# Nanobody replacements against a Lactiplantibacillus helix-turn-helix protein

The target is a helix-turn-helix domain-containing protein from Lactiplantibacillus.

Target sequence: MKIVIGSKIKEQRQQHEWSQQTVAERLHVSRQTISKWELGKSYPDLELLVALSKLFAVSTDELLGLSRRPVQRPWWQLLLRKRSRTDMTVKWYSGGAGSGTCCCGHN

Starting nanobody, numbered sequentially along the chain: QVQLVESGGALVQPGGSLRLSCAASGFIDGYYTSRWYRQAPGKEREWVAGINDRGDIISYEDSVEGRFTISRDDARNTVYLQMNSLKPEDTAVYYCTKSKRPYGTYHSPQYWGQGTQVTVSS

Computed backbone of the complex, before any changes:
Amino acid sequence: MKIVIGSKIKEQRQQHEWSQQTVAERLHVSRQTISKWELGKSYPDLELLVALSKLFAVSTDELLGLSRRPVQRPWWQLLLRKRSRTDMTVKWYSGGAGSGTCCCGHN
Amino acid sequence: QVQLVESGGALVQPGGSLRLSCAASGFIDGYYTSRWYRQAPGKEREWVAGINDRGDIISYEDSVEGRFTISRDDARNTVYLQMNSLKPEDTAVYYCTKSKRPYGTYHSPQYWGQGTQVTVSS
Repeated sequence: MKIVIGSKIKEQRQQHEWSQQTVAERLHVSRQTISKWELGKSYPDLELLVALSKLFAVSTDELLGLSRRPVQRPWWQLLLRKRSRTDMTVKWYSGGAGSGTCCCGHN
Repeated sequence: QVQLVESGGALVQPGGSLRLSCAASGFIDGYYTSRWYRQAPGKEREWVAGINDRGDIISYEDSVEGRFTISRDDARNTVYLQMNSLKPEDTAVYYCTKSKRPYGTYHSPQYWGQGTQVTVSS
């Protein structure tokens, strides 16, 4: 299995509009260390992985690229927060588990 | 067809408070990291705060930590930035973004709102 944290670090850094130097300063490492991580030539230790997770506001699983295909629970649970007790799900999936149009505010 | 609309920007005196809102439409699933950025005149845009898709990992830029709070109302599909103890240095256009949760090798595009002006002066 290939660890893909380097590409995730680069993507998150770029979305924050940070240079490699800025991330290095926040983590107290060298810019060369960030560059090596992004190229997959070395990996952060566990403490630095947690620091990256907090810095970027993403989970460690997501940084490691070990997340499974997203499952369908957060959005349908949000729809159920309108205190509906009839069915546990409103089936509106962009990814194709089933077809449905019912989450468009027609409650 | 996704859209993010910020609101709540205003002129306030130093020490005041504001709550910014970022209303999202067209985002069909709930797998997005939400962030706030700001840009003061003549300066580069800077990240301010972020909250992951579950709401359990929250991060702040050092100069706003303790004063600003990012939060979500998932039923309204809205993200907030509560700004307390405002300083003249907080004067900027504030932007919200959403980026799809990282997954495997998939790229996570980031979507931007148009911004809302916050001015802190006496």

However plausible they look, the structures and binding effects described here are computed predictions, not measurements.

## Design 1

Q: The template, meaning the best design so far, is for now the starting nanobody. What does Y31→P do in its CDR1 loop?

A: It is predicted to weaken binding greatly. Binder Y31 rests against target P70 and V71 and hydrogen-bonds to the backbone of target V71 and Q72. Proline has neither the reach nor a hydrogen-bond donor, and it restricts the loop's shape. Any of these could matter, but the variant cannot be placed reliably on the target. The template stays.

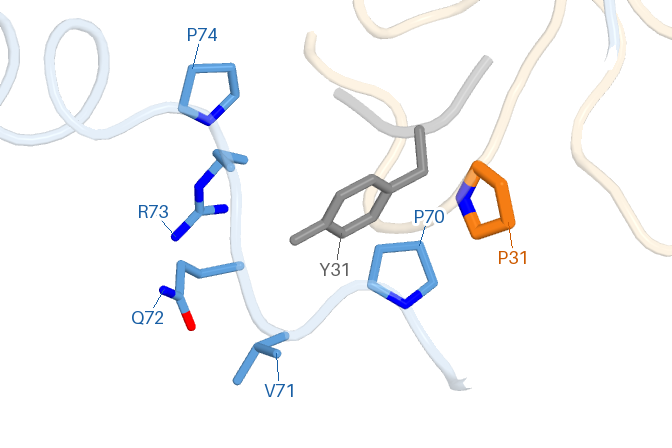
Y31→P near target P70, V71 and Q72, with the old side chain gray, the new one orange and target residues blue. Each close-up shows one of several predicted models, with close polar atoms joined by dashes; the text counts only contacts that most of the models share.

## Design 2

Q: What if Y31→P comes with Q110→R in CDR3?

A: The modelled interaction gets much weaker, and neither replacement is kept. Binder Q110 lies against target Q15 and hydrogen-bonds to its backbone, an arrangement that longer, charged arginine might disturb. No dependable pose emerges, however, and since Y31→P alone already does badly, we cannot assign arginine a share of the loss.

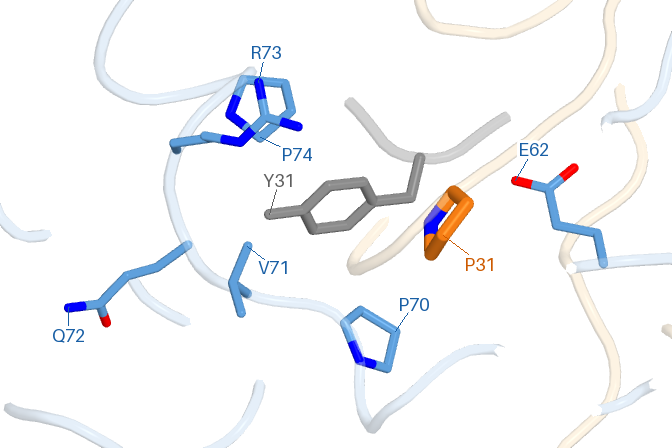
Y31→P overlaid on the template's pose, near target E62 and P70 to P74.

## Design 3

Q: How does I57→N, a polar replacement in CDR2, fare?

A: Predicted binding weakens sharply, so isoleucine stays. Binder I57 covers target A57, V58 and S59, a largely nonpolar stretch of loop. Asparagine is similar in size, but its amide is costly to bury without hydrogen-bond partners. That is a likely explanation, though the variant's own contacts are uncertain.

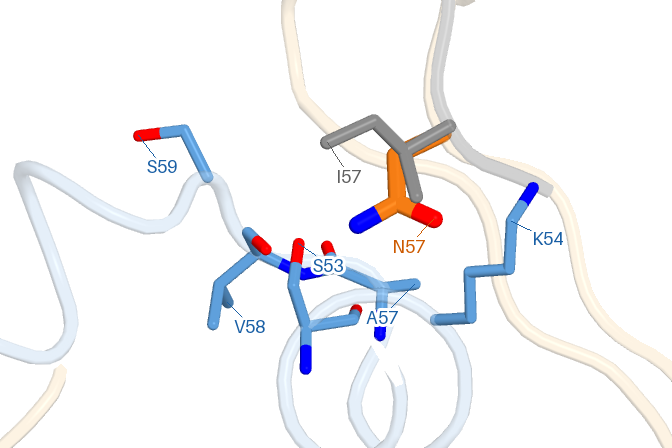
I57→N overlaid on the template's pose, beside target A57, V58 and S59.

## Design 4

Q: What happens when Y31→P is paired with P109→T in CDR3?

A: The pair is predicted to strengthen binding and enters the template. Binder P31 gives up tyrosine's contacts and only grazes target E62, while position 109 has no lasting contact before or after. The nanobody shifts: its T33 meets target A57, its R101 packs against target K8 instead of E62, and its R45 loses a salt bridge to target E17.

Only P109→T separates this from Design 1, so it accounts for the difference when proline occupies position 31. Perhaps threonine frees the CDR3 backbone to settle differently.

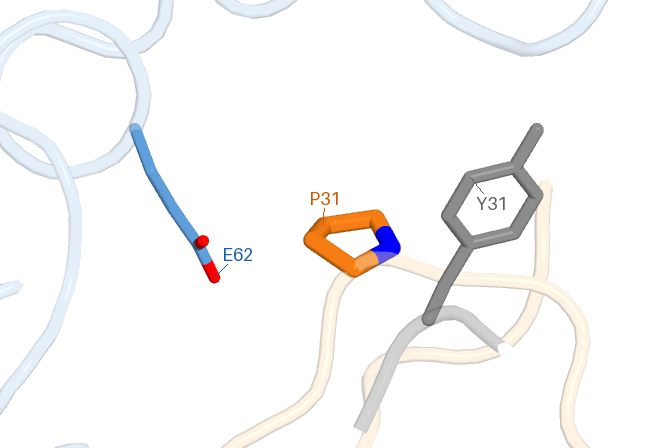
Y31→P near target E62, with the earlier binder overlaid on the new pose.

## Design 5

Q: Suppose CDR3 trades aromatic rings for acids, with Y103→E and Y106→D. What follows?

A: The modelled interaction is about as strong as before, and the template stands. Binder Y103 leans on target P70 and binder Y106 brushes target E11, whereas neither acid holds a contact. In the shifted pose, binder P31 meets target R68 and binder R45 regains its salt bridge, which may offset the losses.

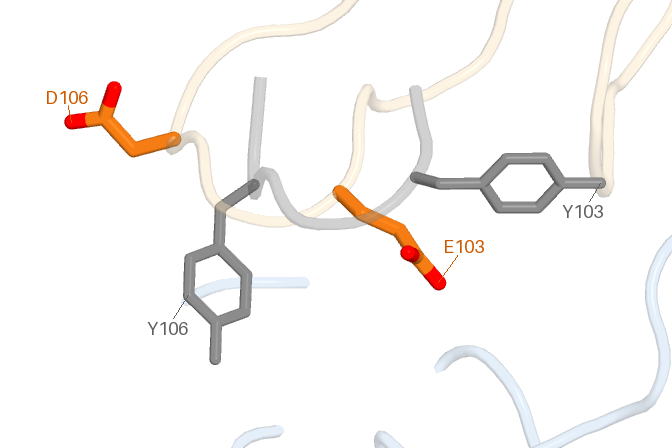
Y103→E and Y106→D, with no target residue near enough to draw.

## Design 6

Q: And an acid later in CDR3, Q110→D?

A: This is predicted to weaken binding severely, and it is dropped. Binder Q110 sits against target Q15. Aspartate is shorter and charged, so it may fail to reach that helix or be harder to strip of water. Without a trustworthy pose, both ideas remain inferences.

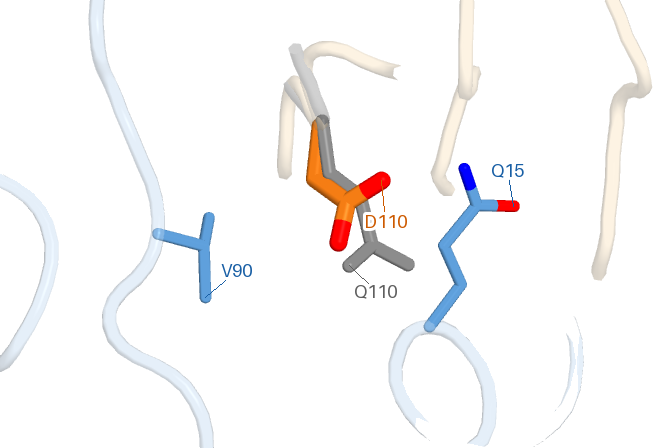
Q110→D overlaid on the template's pose, with target Q15 and V90.

## Design 7

Q: Back in CDR1, what does P31→N do?

A: The modelled interaction gets stronger, and N31 is carried forward. The residue merely exchanges a glancing contact with target E62 for one with target R69. As the pose shifts, though, binder T33 reaches target V58, binder R45 pairs with target E17, and binder Y106 hydrogen-bonds to target S7. Binder R101 also stops pressing against the similarly charged target K8. The benefit therefore seems indirect, possibly arising from a more flexible loop.

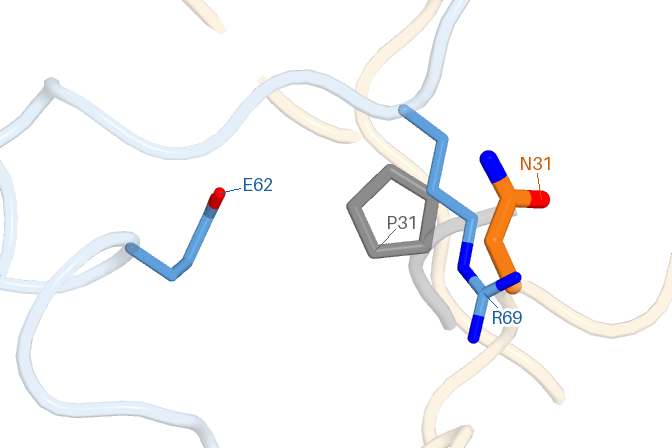
P31→N with target E62 and R69.

## Design 8

Q: What comes of S99→L, which puts a larger, nonpolar side chain in CDR3?

A: Binding is predicted to weaken, so serine remains. Binder S99 hydrogen-bonds to target Q15, whereas leucine can only lean against it. The pose moves, and binder R35 and Y37 also lose their hydrogen bonds to that glutamine. Target Q15 appears to need polar partners more than a hydrophobic cover.

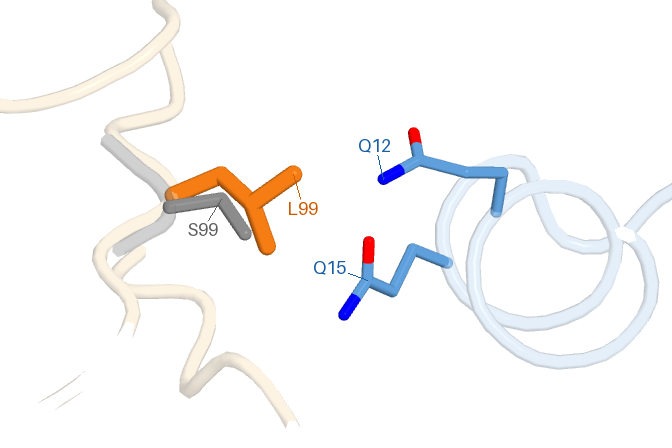
S99→L beside target Q12 and Q15.

## Design 9

Q: How does the complex respond to I51→Y in CDR2?

A: The modelled interaction becomes far weaker, and the template keeps I51. This isoleucine only skims target A57, so lost contact hardly explains the result, and the variant has no reliable placement. A bulky ring might crowd the nanobody's own structure and distort CDR2.

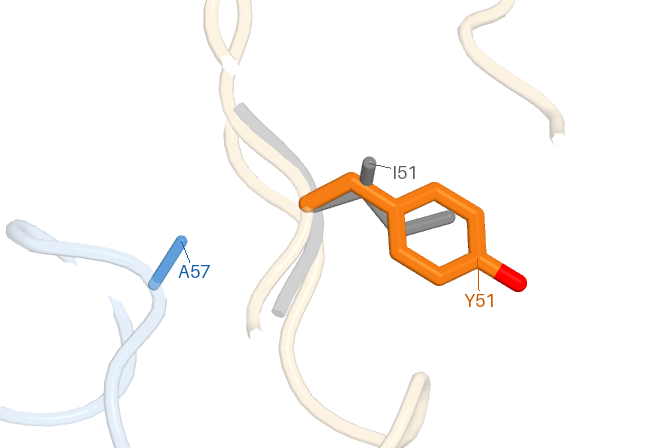
I51→Y overlaid on the template's pose, near target A57.

## Design 10

Q: What about a smaller ring in CDR3, Y103→H?

A: Predicted binding hardly changes, and the replacement is not adopted. Binder Y103 rests on target R68 in this template, while histidine finds no stable partner. With the accompanying shift, binder S59 settles against target K54 and binder Y106 loses its bond to target S7. As in Design 5, tyrosine at 103 looks dispensable.

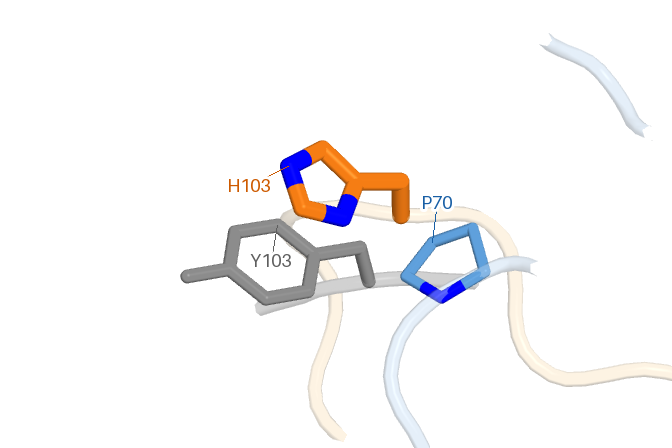
Y103→H near target P70, with the earlier binder overlaid on the new pose.

## Design 11

Q: Y32→S removes a ring from CDR1. What is the effect?

A: It is predicted to strengthen binding, and S32 joins the template. Neither tyrosine nor serine engages the target consistently here. The pose adjusts and binder T33 leaves target V58, but these contacts do not explain the gain. A smaller side chain may let CDR1 sit more comfortably.

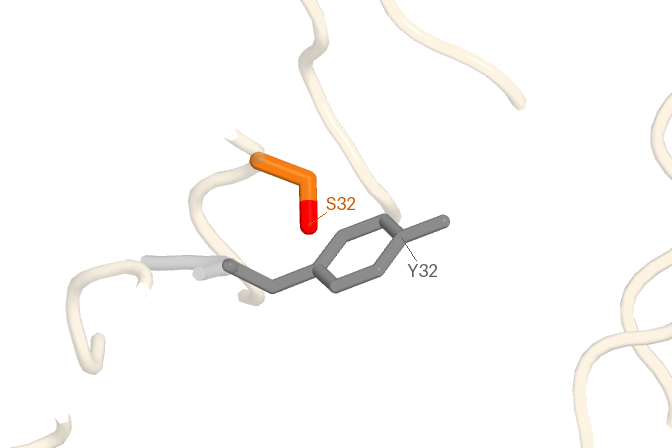
Y32→S, with no target residue close enough to show.

## Design 12

Q: What happens when K100→I takes a positive charge out of CDR3?

A: The modelled interaction strengthens, making this the template. Position 100 has no persistent target contact with either side chain. The nanobody repositions, however: its D29 forms a salt bridge with target R69, its N31 packs against target E62, and its Y37 hydrogen-bonds to target H16. Branched isoleucine may favor a loop shape that brings these partners together.

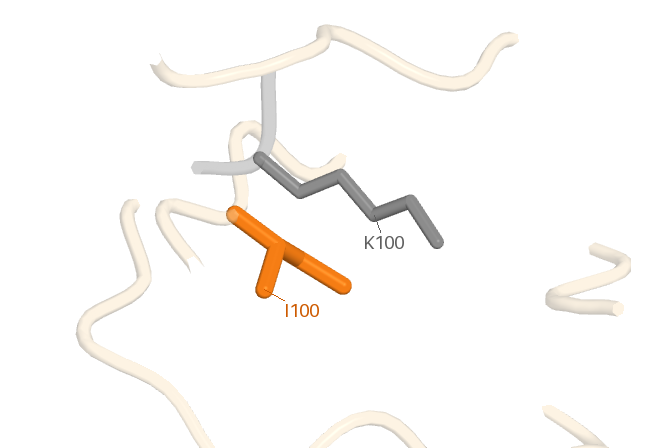
K100→I, with no target residue within drawing distance.

## Design 13

Q: How do N31→P in CDR1 and S108→Y in CDR3 fare together?

A: Expected binding stays about level, and neither is retained. Proline lies against target E62 as asparagine does. Binder S108 hydrogen-bonds to target E11 and Q15 through both side chain and backbone. Of these bonds, tyrosine keeps only the backbone one to E11, but it covers target E11, Q15 and E62 and bonds to E62. Binder R101 loses its packing there and its bond to target S67, so gains and losses may cancel.

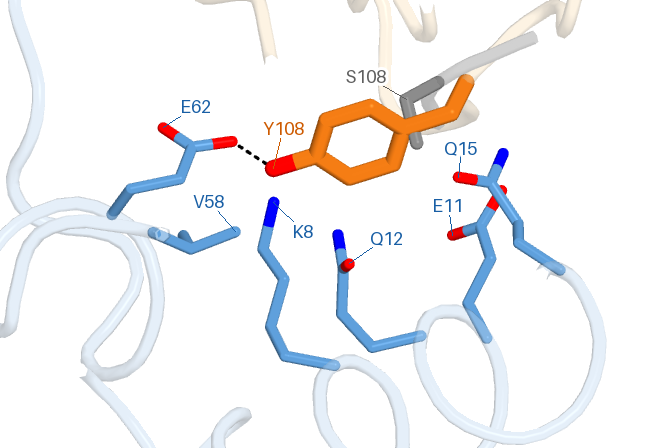
S108→Y among target K8, E11, Q15 and E62.

## Design 14

Q: What if arginine and asparagine swap places between CDR1 and CDR3, through N31→R and R101→N?

A: The modelled interaction is essentially unchanged, and the template holds. Binder R101 forms a salt bridge with target E62 but sits near positive target K8, while asparagine scarcely reaches either. Binder R31 keeps the contact with target E62, adding a salt bridge to target D61 and a hydrogen bond to target S59. This acidic patch may accept a positive partner from either loop.

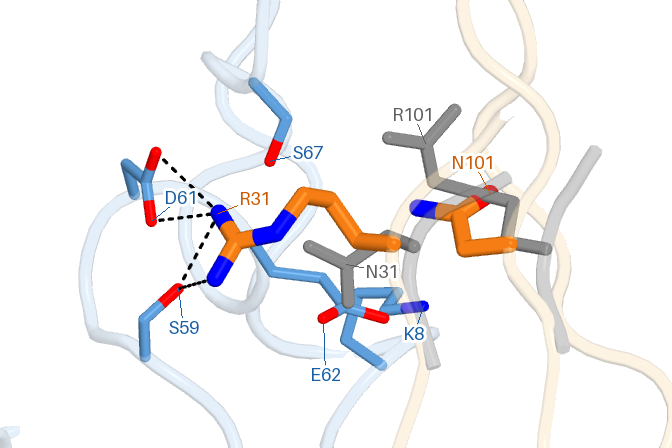
N31→R and R101→N with target K8, S59, D61, E62 and S67.

## Design 15

Q: Next come N31→Y in CDR1 and R54→D in CDR2. What do they do?

A: They leave predicted binding much the same and are not carried forward. Tyrosine spreads across target V58 as well as E62 and bonds to the backbone of target S59. Aspartate loses binder R54's faint contact with target G105. The extra contact at position 31 brings no evident advantage in this pairing.

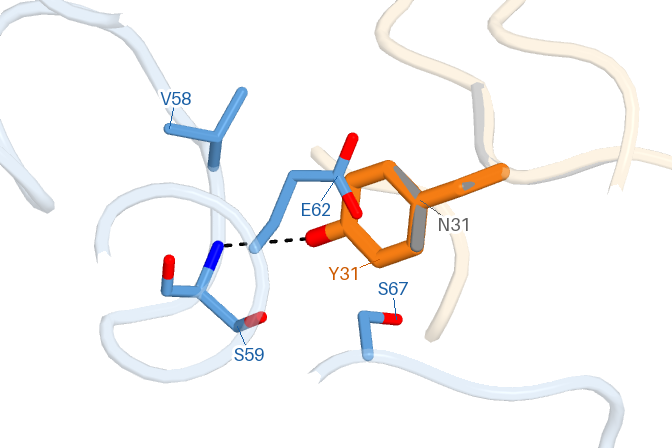
N31→Y with target V58, S59, E62 and S67.

## Design 16

Q: What does R54→N do alone in CDR2?

A: There is little change in the modelled interaction, so the template stays. Binder R54 only brushes target G105, and asparagine makes no lasting contact. Together with Design 15, this suggests that the positive charge here contributes little.

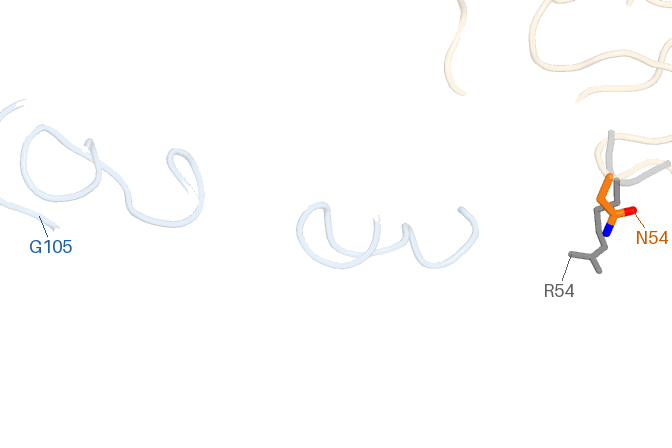
R54→N near target G105.

## Design 17

Q: At the end of CDR1, how does R35→H fare?

A: It is predicted to weaken binding greatly and is set aside. Binder R35 hydrogen-bonds to target Q12, Q15, H16 and the backbone of F56, while lying against H16. Histidine, shorter and with fewer donors, only grazes target H16, F56 and A57. The pose shifts, and binder T33 loses its hold on target A57. Arginine's reach probably lets it link these helical segments of the target.

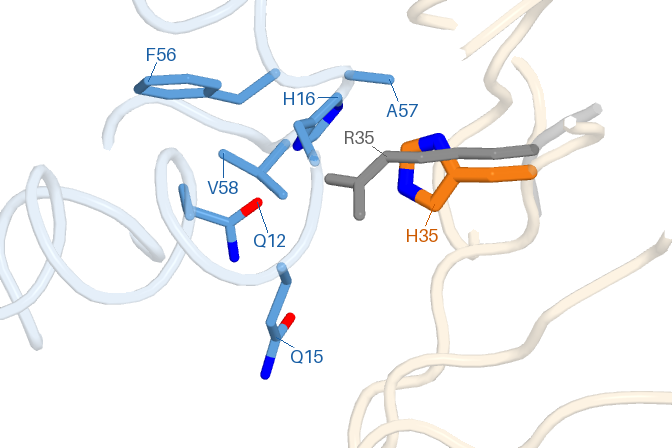
R35→H among target Q12, Q15, H16 and F56.

## Design 18

Q: And nearby in CDR1, T33→N?

A: Computed binding remains about the same, and the template keeps T33. Threonine sits against target A57 and bonds to its backbone, whereas asparagine lightly touches target A57 and V58. Binder R35 loses its bonds to target H16 and F56. New bonds from binder Y37 and S59 to the backbone of target Q15 and L55, respectively, may compensate.

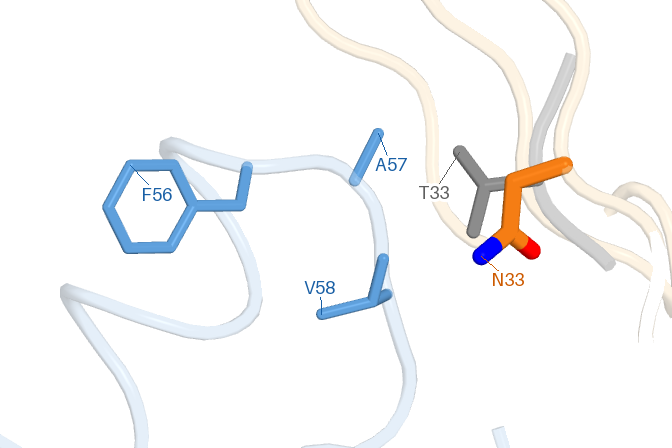
T33→N beside target F56, A57 and V58.

## Design 19

Q: What happens when R35→G removes a CDR1 side chain entirely?

A: The modelled interaction gets far weaker, and arginine stays. Glycine keeps none of the bonds to target Q12, Q15, H16 or F56, and binder T33 again slips from target A57. Since both histidine and glycine do badly, the loss of arginine's network is a likelier cause than crowding.

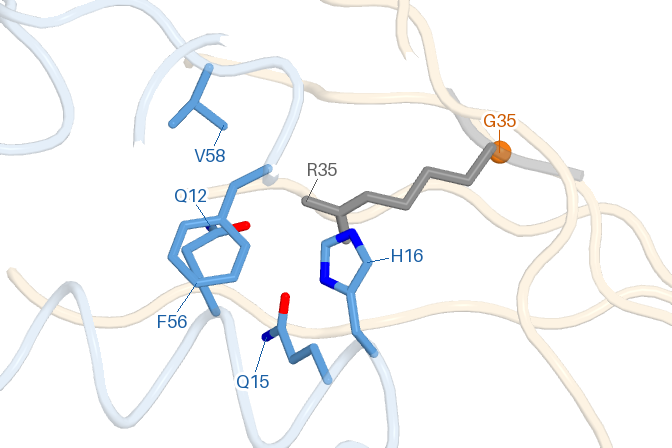
R35→G with target Q12, Q15, H16, F56 and V58.

## What the target wants from a binder

The best of the series is Design 12, which carries Y31→N, Y32→S, K100→I and P109→T and is predicted to bind far more strongly than the start.

Its sequence: QVQLVESGGALVQPGGSLRLSCAASGFIDGNSTSRWYRQAPGKEREWVAGINDRGDIISYEDSVEGRFTISRDDARNTVYLQMNSLKPEDTAVYYCTKSIRPYGTYHSTQYWGQGTQVTVSS

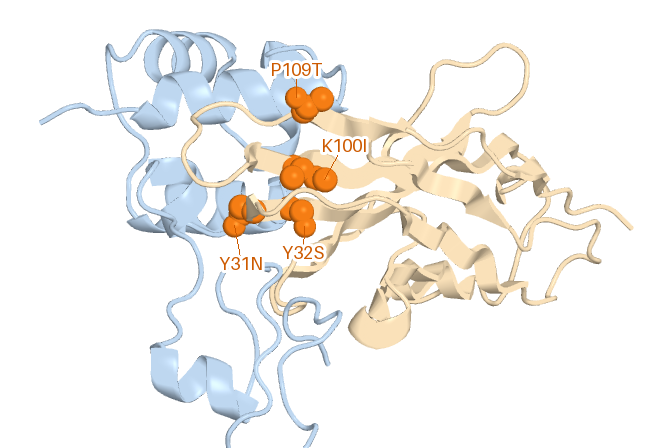
The whole final complex, with the target pale blue, the binder pale orange and side chains that differ from the start as orange spheres.

The predictions favor a polar network around target E11, Q12, Q15 and H16. On the binder, that means long, hydrogen-donating arginine at 35, small polar serine at 99 and neutral glutamine at 110. They also favor hydrophobic isoleucine at 57 against the target loop from A57 to S59. Binder Y37, R45 and W47 meet target H16, E17 and W18 with aromatic rings and a complementary charge, although no replacement tests them.

Away from direct contact, the predictions favor serine at binder 32, isoleucine at 100 and threonine at 109, possibly for their effects on loop shape. Asparagine suits position 31, where proline's effect depends on the accompanying replacements. Binder positions 33, 54 and 103 tolerate the changes tried, as do 101, 106 and 108 within pairs.

To preserve predicted binding, avoid shortening binder R35, making position 57 polar, or placing a bulky ring at 51, a larger nonpolar side chain at 99 or an acid at 110.